An arginine on one of the target's strands marks this site, placing a positive charge among tyrosines and aliphatic side chains. The target is an RHS repeat domain-containing protein from Gammaproteobacteria, possibly a single domain of it, and the binder is a helical minibinder of 69 residues. All structures and outcomes here are computed predictions, and none comes from an assay.

Target sequence: VNTRYEYDGLGNLTRLVSPDSGTTTFEHDAAGNVIRRTDARGTVTEYRYDALNRLIERHSPSDPSLDVQYRYDLTADGNKGIGRL

Starting binder: SAEAMKRLEAFGEMPGLSPPARRIFRKARRALRRGDRGALRRLRREARREDIKPNHKRNFEDIFDIALN

In the starting model, binder helix 1 lies along target residues Tyr70 to Asp73, the following loop reaches target Val34, Tyr47 and Leu55, and helix 4 meets target Asn33, Asn53 and Arg54. Mutations always refer to the binder. Each variant is built on the baseline, the best design so far, and compared with it.

The first variant pairs p.Glu13Asp with p.Gly16Leu. Glu13 in helix 1 forms a salt bridge with that arginine, target Arg58, while Gly16 in the loop only grazes target Phe26 and Val34. The predicted binding outlook is positive, and both mutations enter the baseline. Asp13 keeps the salt bridge and also rests against target Tyr70, hydrogen bonding to it. Leu16 settles onto target Leu13, Phe26 and Val34. The shorter acid and the newly covered hydrophobic patch may both help, but their shares cannot be separated.

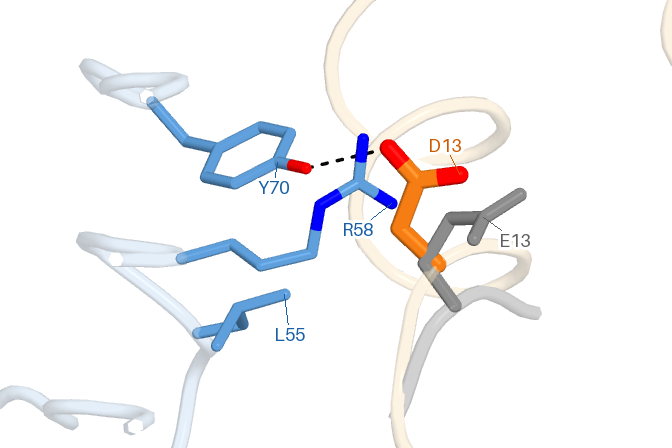
p.Glu13Asp beside target Leu55, Arg58 and Tyr70, with the old side chain gray, the new one orange and target residues blue. The close-ups each come from a single predicted structure, whose polar contacts are dashed; a bond that most other predictions lack is treated as absent in the text.

Next, p.Asn59Trp replaces a helix 4 residue that leans on target Arg54. Once it is made, the predicted interaction is severely undermined, and the baseline stands. The variant has no reliable docked position. The large indole is apparently not accommodated in this sequence background, though the contacts do not show why.

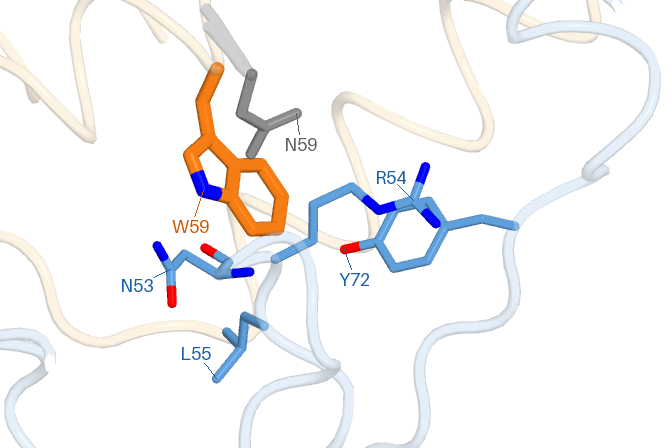
p.Asn59Trp overlaid on the earlier design's pose, with target Asn53, Arg54, Leu55 and Tyr72.

The mutation p.Ala10Tyr changes a helix 1 residue whose methyl group sits against target Tyr70 and Tyr72. Modelled binding is greatly impaired, and Ala10 stays. No dependable complex emerges. Alanine probably lets the helix lie close to these rings, leaving little room for another aromatic side chain.

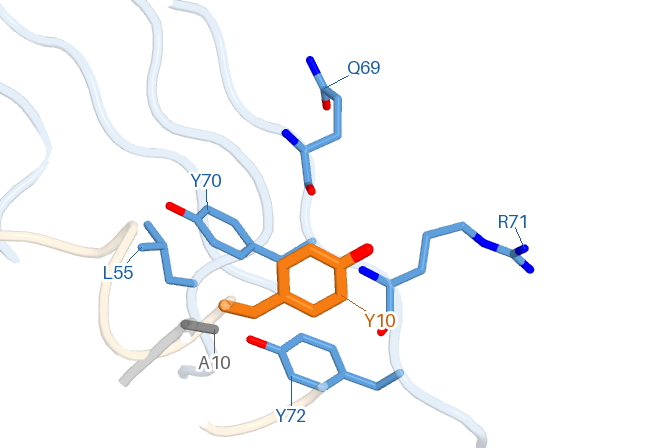
p.Ala10Tyr overlaid on the earlier design's pose, with target Leu55, Tyr70, Arg71 and Tyr72.

Another variant combines p.Lys6Ser, p.Met14Gln and p.Ile66Met. Lys6 in helix 1 hydrogen bonds to the backbone of target Arg71, Met14 in the loop touches target Tyr49 and Leu55, and Ile66 in helix 4 touches target Ala76. The computed verdict is sharply reduced binding, so none is kept. The binder's placement becomes uncertain. Serine may be too short to reach the target backbone, but no single mutation can be blamed.

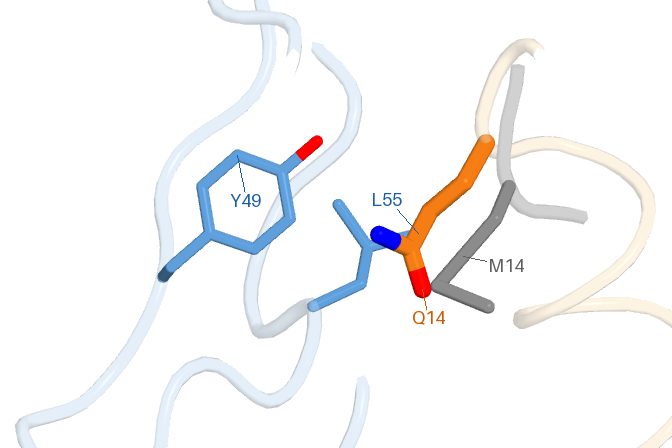
p.Met14Gln with target Tyr49 and Leu55.

With p.Asp13Ser, a small neutral side chain replaces the acid that engages target Arg58 and Tyr70. Predicted binding goes down steeply, and Asp13 remains. Ser13 still hydrogen bonds to target Tyr70 but loses both the salt bridge and the packing against the ring. This suggests that the hydrogen bond alone is not enough, and that aspartate's charge or fit matters.

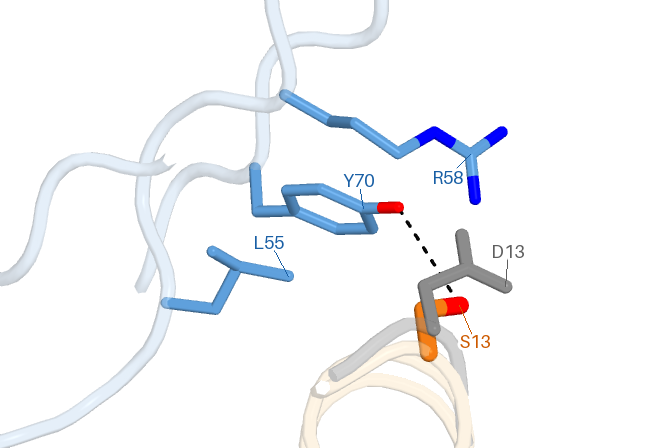
p.Asp13Ser with target Leu55, Arg58 and Tyr70.

The mutations p.Lys6Glu, p.Met14Leu and p.Asn59Thr come together. In the baseline, Lys6 bonds to the backbone of target Arg71, Met14 lies against target Tyr49 and Leu55, and Asn59 meets target Arg54. This binder is expected to bind far less avidly than the baseline and is dropped. It finds no convincing pose. Glutamate cannot donate a hydrogen bond as lysine does, which is one possible cause among these changes.

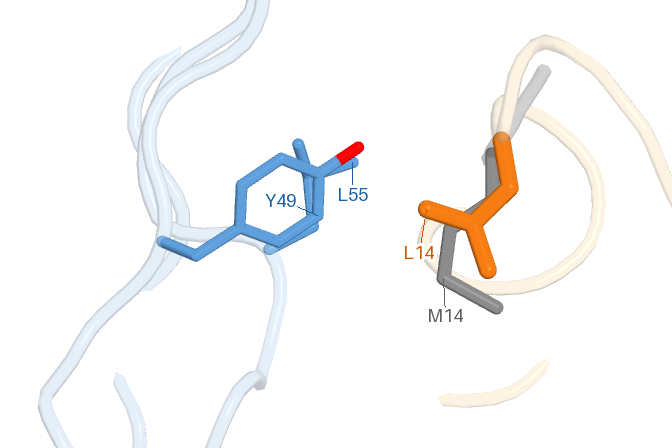
p.Met14Leu with target Tyr49 and Leu55.

The next variant carries p.Arg7Gln, p.Met14Gln and p.Arg58Lys. Arg7 in helix 1 touches target Tyr72, bonds to the backbone of target Asp73 and forms a salt bridge with target Asp77, while sitting near the like charge of target Arg54. Met14 contacts target Tyr49 and Leu55, and the binder's own Arg58 has no lasting target contact. The predicted outlook is positive, and all three join the baseline.

Gln7 still touches target Tyr72, Gln14 retains methionine's partners, and Lys58 makes no steady contact. Relief of repulsion from target Arg54 may outweigh the lost polar bonds, though this effect is not isolated. The result also shows that Gln14, part of an earlier rejected variant, can be tolerated.

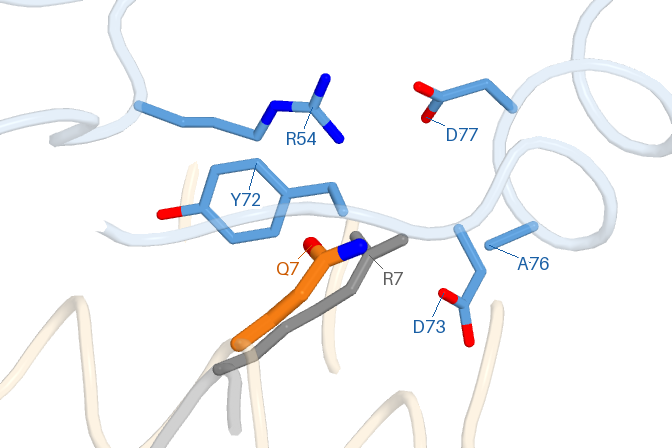
p.Arg7Gln with target Arg54, Tyr72, Asp73, Ala76 and Asp77.

The pair p.Pro19Asp and p.Ile66Val alters helices 2 and 4, at residues that have no persistent target contact in this baseline. Once these changes are made, the modelled interaction is badly weakened, and neither is retained. No trustworthy complex is obtained. The contacts do not explain this, though an effect on the binder's own fold is possible.

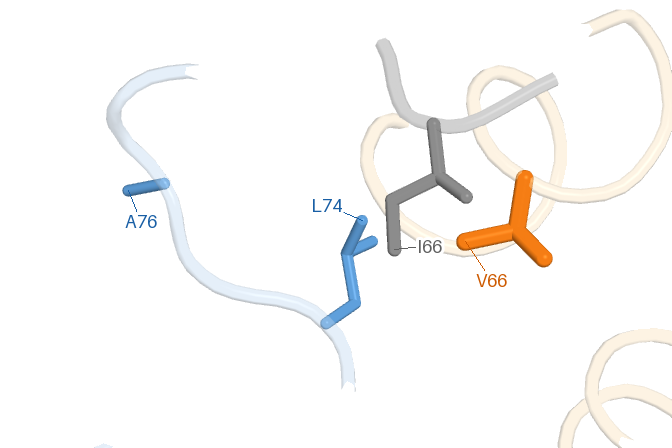
p.Ile66Val with target Leu74 and Ala76.

In the loop, p.Pro15Ala replaces a ring that rests on target Val34 and Tyr47. Predicted binding is heavily impaired, so Pro15 stays. The variant cannot be placed with confidence. Proline likely supplies a nonpolar contact while also restricting the loop's backbone, and alanine would do less of both.

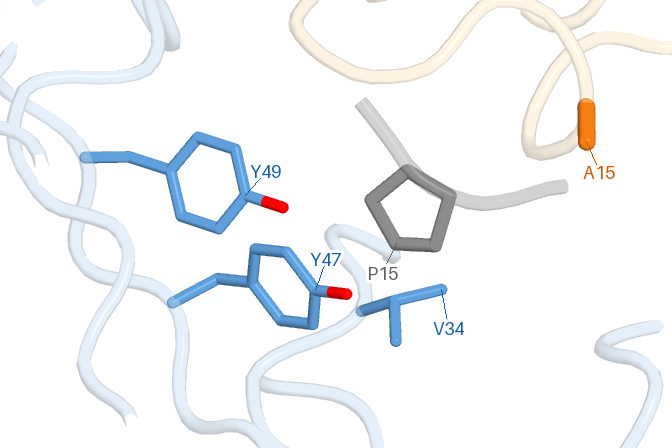
p.Pro15Ala overlaid on the earlier design's pose, with target Val34, Tyr47 and Tyr49.

A further variant joins p.Glu3Lys, p.Ala10Leu and p.Asp62Met. Glu3 in helix 1 touches target Asp73 and bonds to its backbone, Ala10 sits against target Tyr70 and Tyr72, and Asp62 in helix 4 has no regular target partner. The computed verdict is much reduced binding, and the baseline holds. The docking is unresolved. Crowding at position 10 would agree with the tyrosine result, but the other mutations may contribute.

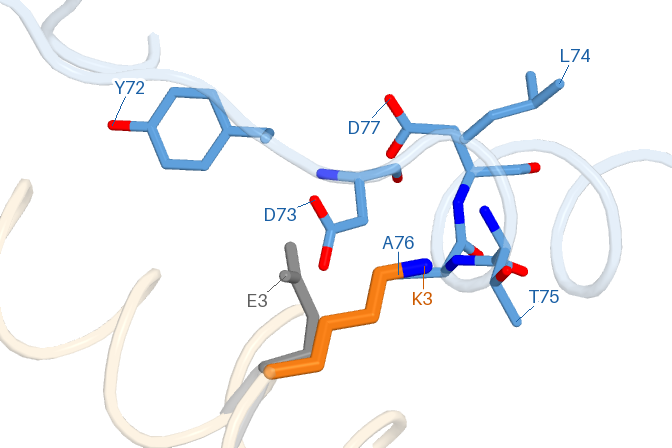
p.Glu3Lys overlaid on the earlier design's pose, with target residues Tyr72 through Asp77.

Next come p.Asp13Arg, p.Arg44Ala and p.Lys53Asp. In this baseline's model, Asp13 touches and hydrogen bonds to target Tyr70, Arg44 in helix 3 has no stable target contact, and loop residue Lys53 bonds to the backbone of target Gly32. Predicted binding falls a long way, and the set is discarded. No reliable arrangement appears. Either charge reversal could be responsible, since Arg13 would lie near the positive target Arg58 and Asp53 cannot donate lysine's hydrogen bond.

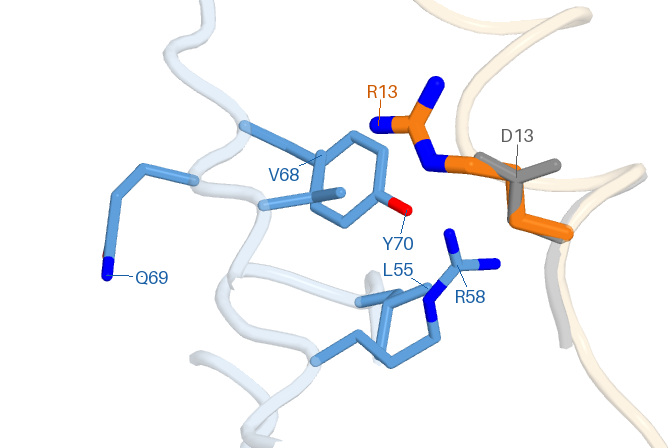
p.Asp13Arg overlaid on the earlier design's pose, with target Leu55, Arg58 and Tyr70.

The mutation p.Asn59Trp is now made on the current baseline, where Asn59 hydrogen bonds to the backbone of target Asn53. This binder is expected to bind more avidly than the baseline and takes its place. Trp59 spreads across target Arg54, Leu55 and Tyr72, a surface whose aliphatic and aromatic groups suit a broad indole.

The same mutation fared very poorly before, and the two backgrounds differ only by p.Arg7Gln, p.Met14Gln and p.Arg58Lys. Binder positions 7 and 14 share target partners with Trp59, so the glutamines may make room for it or change its surroundings favorably. A rejected mutation can be worth retesting after its neighbors change.

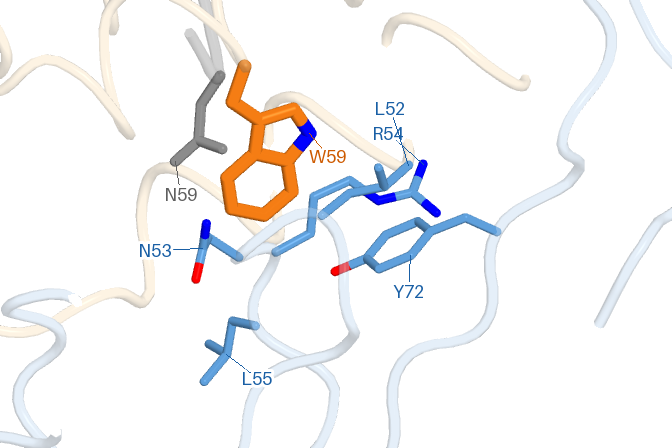
p.Asn59Trp with target Leu52, Asn53, Arg54, Leu55 and Tyr72.

The following variant has p.Leu16Ser and p.Trp59Glu. Leu16 covers target Leu13, Phe26 and Val34, and Trp59 covers target Arg54, Leu55 and Tyr72. The predicted outlook is strongly negative, and both large residues stay. The binder has no well-defined position. Smaller polar side chains probably give up nonpolar packing at both patches, although the cost of each is unknown.

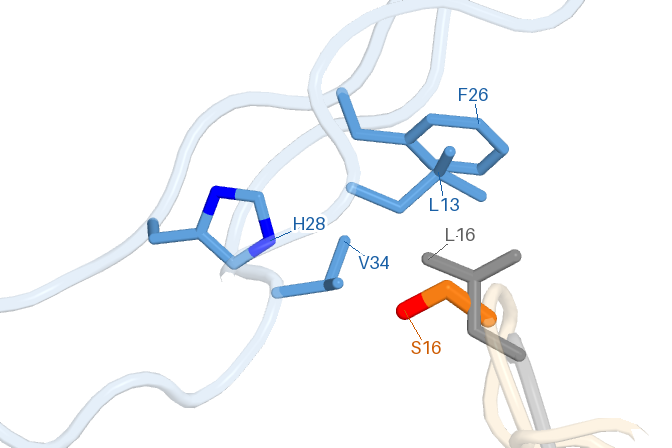
p.Leu16Ser with target Leu13, Phe26, His28 and Val34.

The mutations p.Asp13Glu, p.Pro15Glu and p.Leu16Ile fall close together. Asp13 engages target Arg58 and Tyr70, Pro15 meets target Val34 and Tyr47, and Leu16 lies on the patch around target Phe26. Once they are made, the computed interaction is greatly undermined, and the baseline is unchanged. No credible pose results. A flexible acid in place of proline is a plausible cause, though the longer acid at 13 or isoleucine's different branching may also matter.

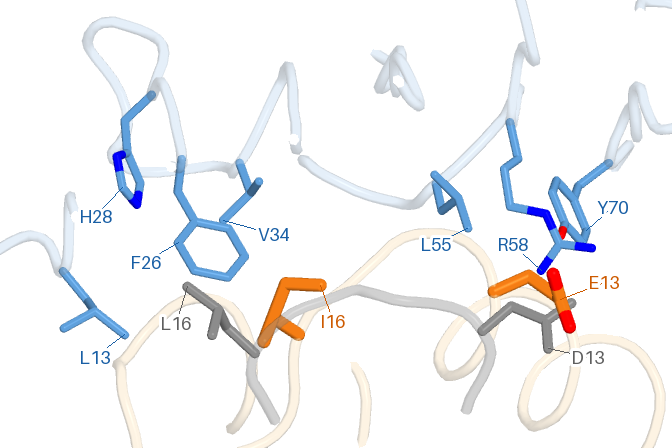
p.Leu16Ile and p.Asp13Glu overlaid on the earlier design's pose, with target Leu13, Phe26, Val34, Arg58 and Tyr70.

Another combination is p.Glu3Arg, p.Asp13Glu and p.Pro15Glu. Glu3 bonds to the backbone of target Asp73, Asp13 pairs with target Arg58 and Tyr70, and Pro15 rests on target Val34 and Tyr47. Modelled binding is severely impaired, and none is carried forward. The complex is uncertain. Loss of Pro15 is again a reasonable suspect, given the result of replacing it alone.

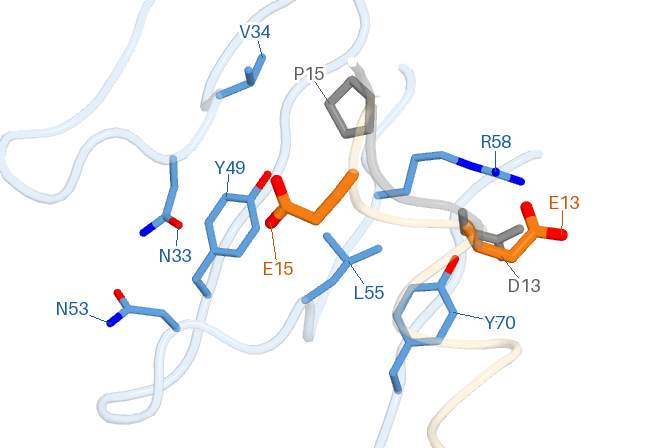
p.Asp13Glu and p.Pro15Glu overlaid on the earlier design's pose, with target Val34, Tyr49, Leu55, Arg58 and Tyr70.

The variant with p.Lys6Leu, p.Asp13Glu and p.Trp59Gln changes the residues that contact, respectively, the backbone of target Arg71, target Arg58 and Tyr70, and target Arg54, Leu55 and Tyr72. The predicted verdict is greatly reduced binding, and the baseline stands. No secure placement is found. Leucine's side chain cannot hydrogen bond and glutamine covers less surface than tryptophan, so several losses may add up.

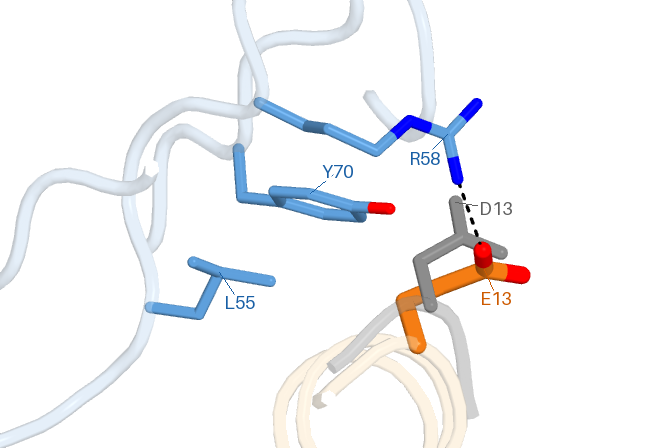
p.Asp13Glu with target Leu55, Arg58 and Tyr70.

The best design overall carries p.Arg7Gln, p.Glu13Asp, p.Met14Gln, p.Gly16Leu, p.Arg58Lys and p.Asn59Trp. It is predicted to bind far better than the starting binder, and its interface is modelled with confidence.

Final binder: SAEAMKQLEAFGDQPLLSPPARRIFRKARRALRRGDRGALRRLRREARREDIKPNHKKWFEDIFDIALN

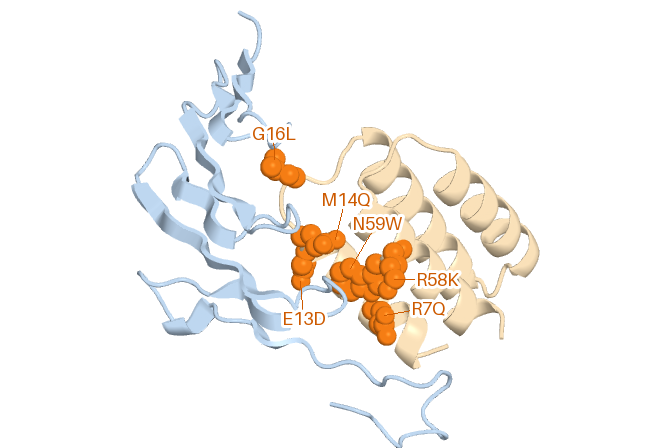
The whole final complex, with the target pale blue, the binder pale orange and side chains that differ from the start as orange spheres.

The predictions favor a binder with a short acid at position 13, facing target Arg58 and Tyr70, and well-fitted nonpolar contacts elsewhere. These come from proline at 15 on target Val34 and Tyr47, leucine at 16 on target Leu13, Phe26 and Val34, and a small alanine at 10 against target Tyr70 and Tyr72. Tryptophan at 59 is favored over target Arg54, Leu55 and Tyr72, but only in the background with binder Gln7, Gln14 and Lys58. Binder Glu3, Lys6, Lys53 and Asn55 supply hydrogen bonds to the target backbone, though none is tested alone.

The predictions argue against bulk at position 10, removal of the acid at 13 and replacement of Pro15. On the weaker evidence of combined mutations, they also disfavor smaller polar residues at 16 and 59, loss of Lys6 and a positive charge close to target Arg54.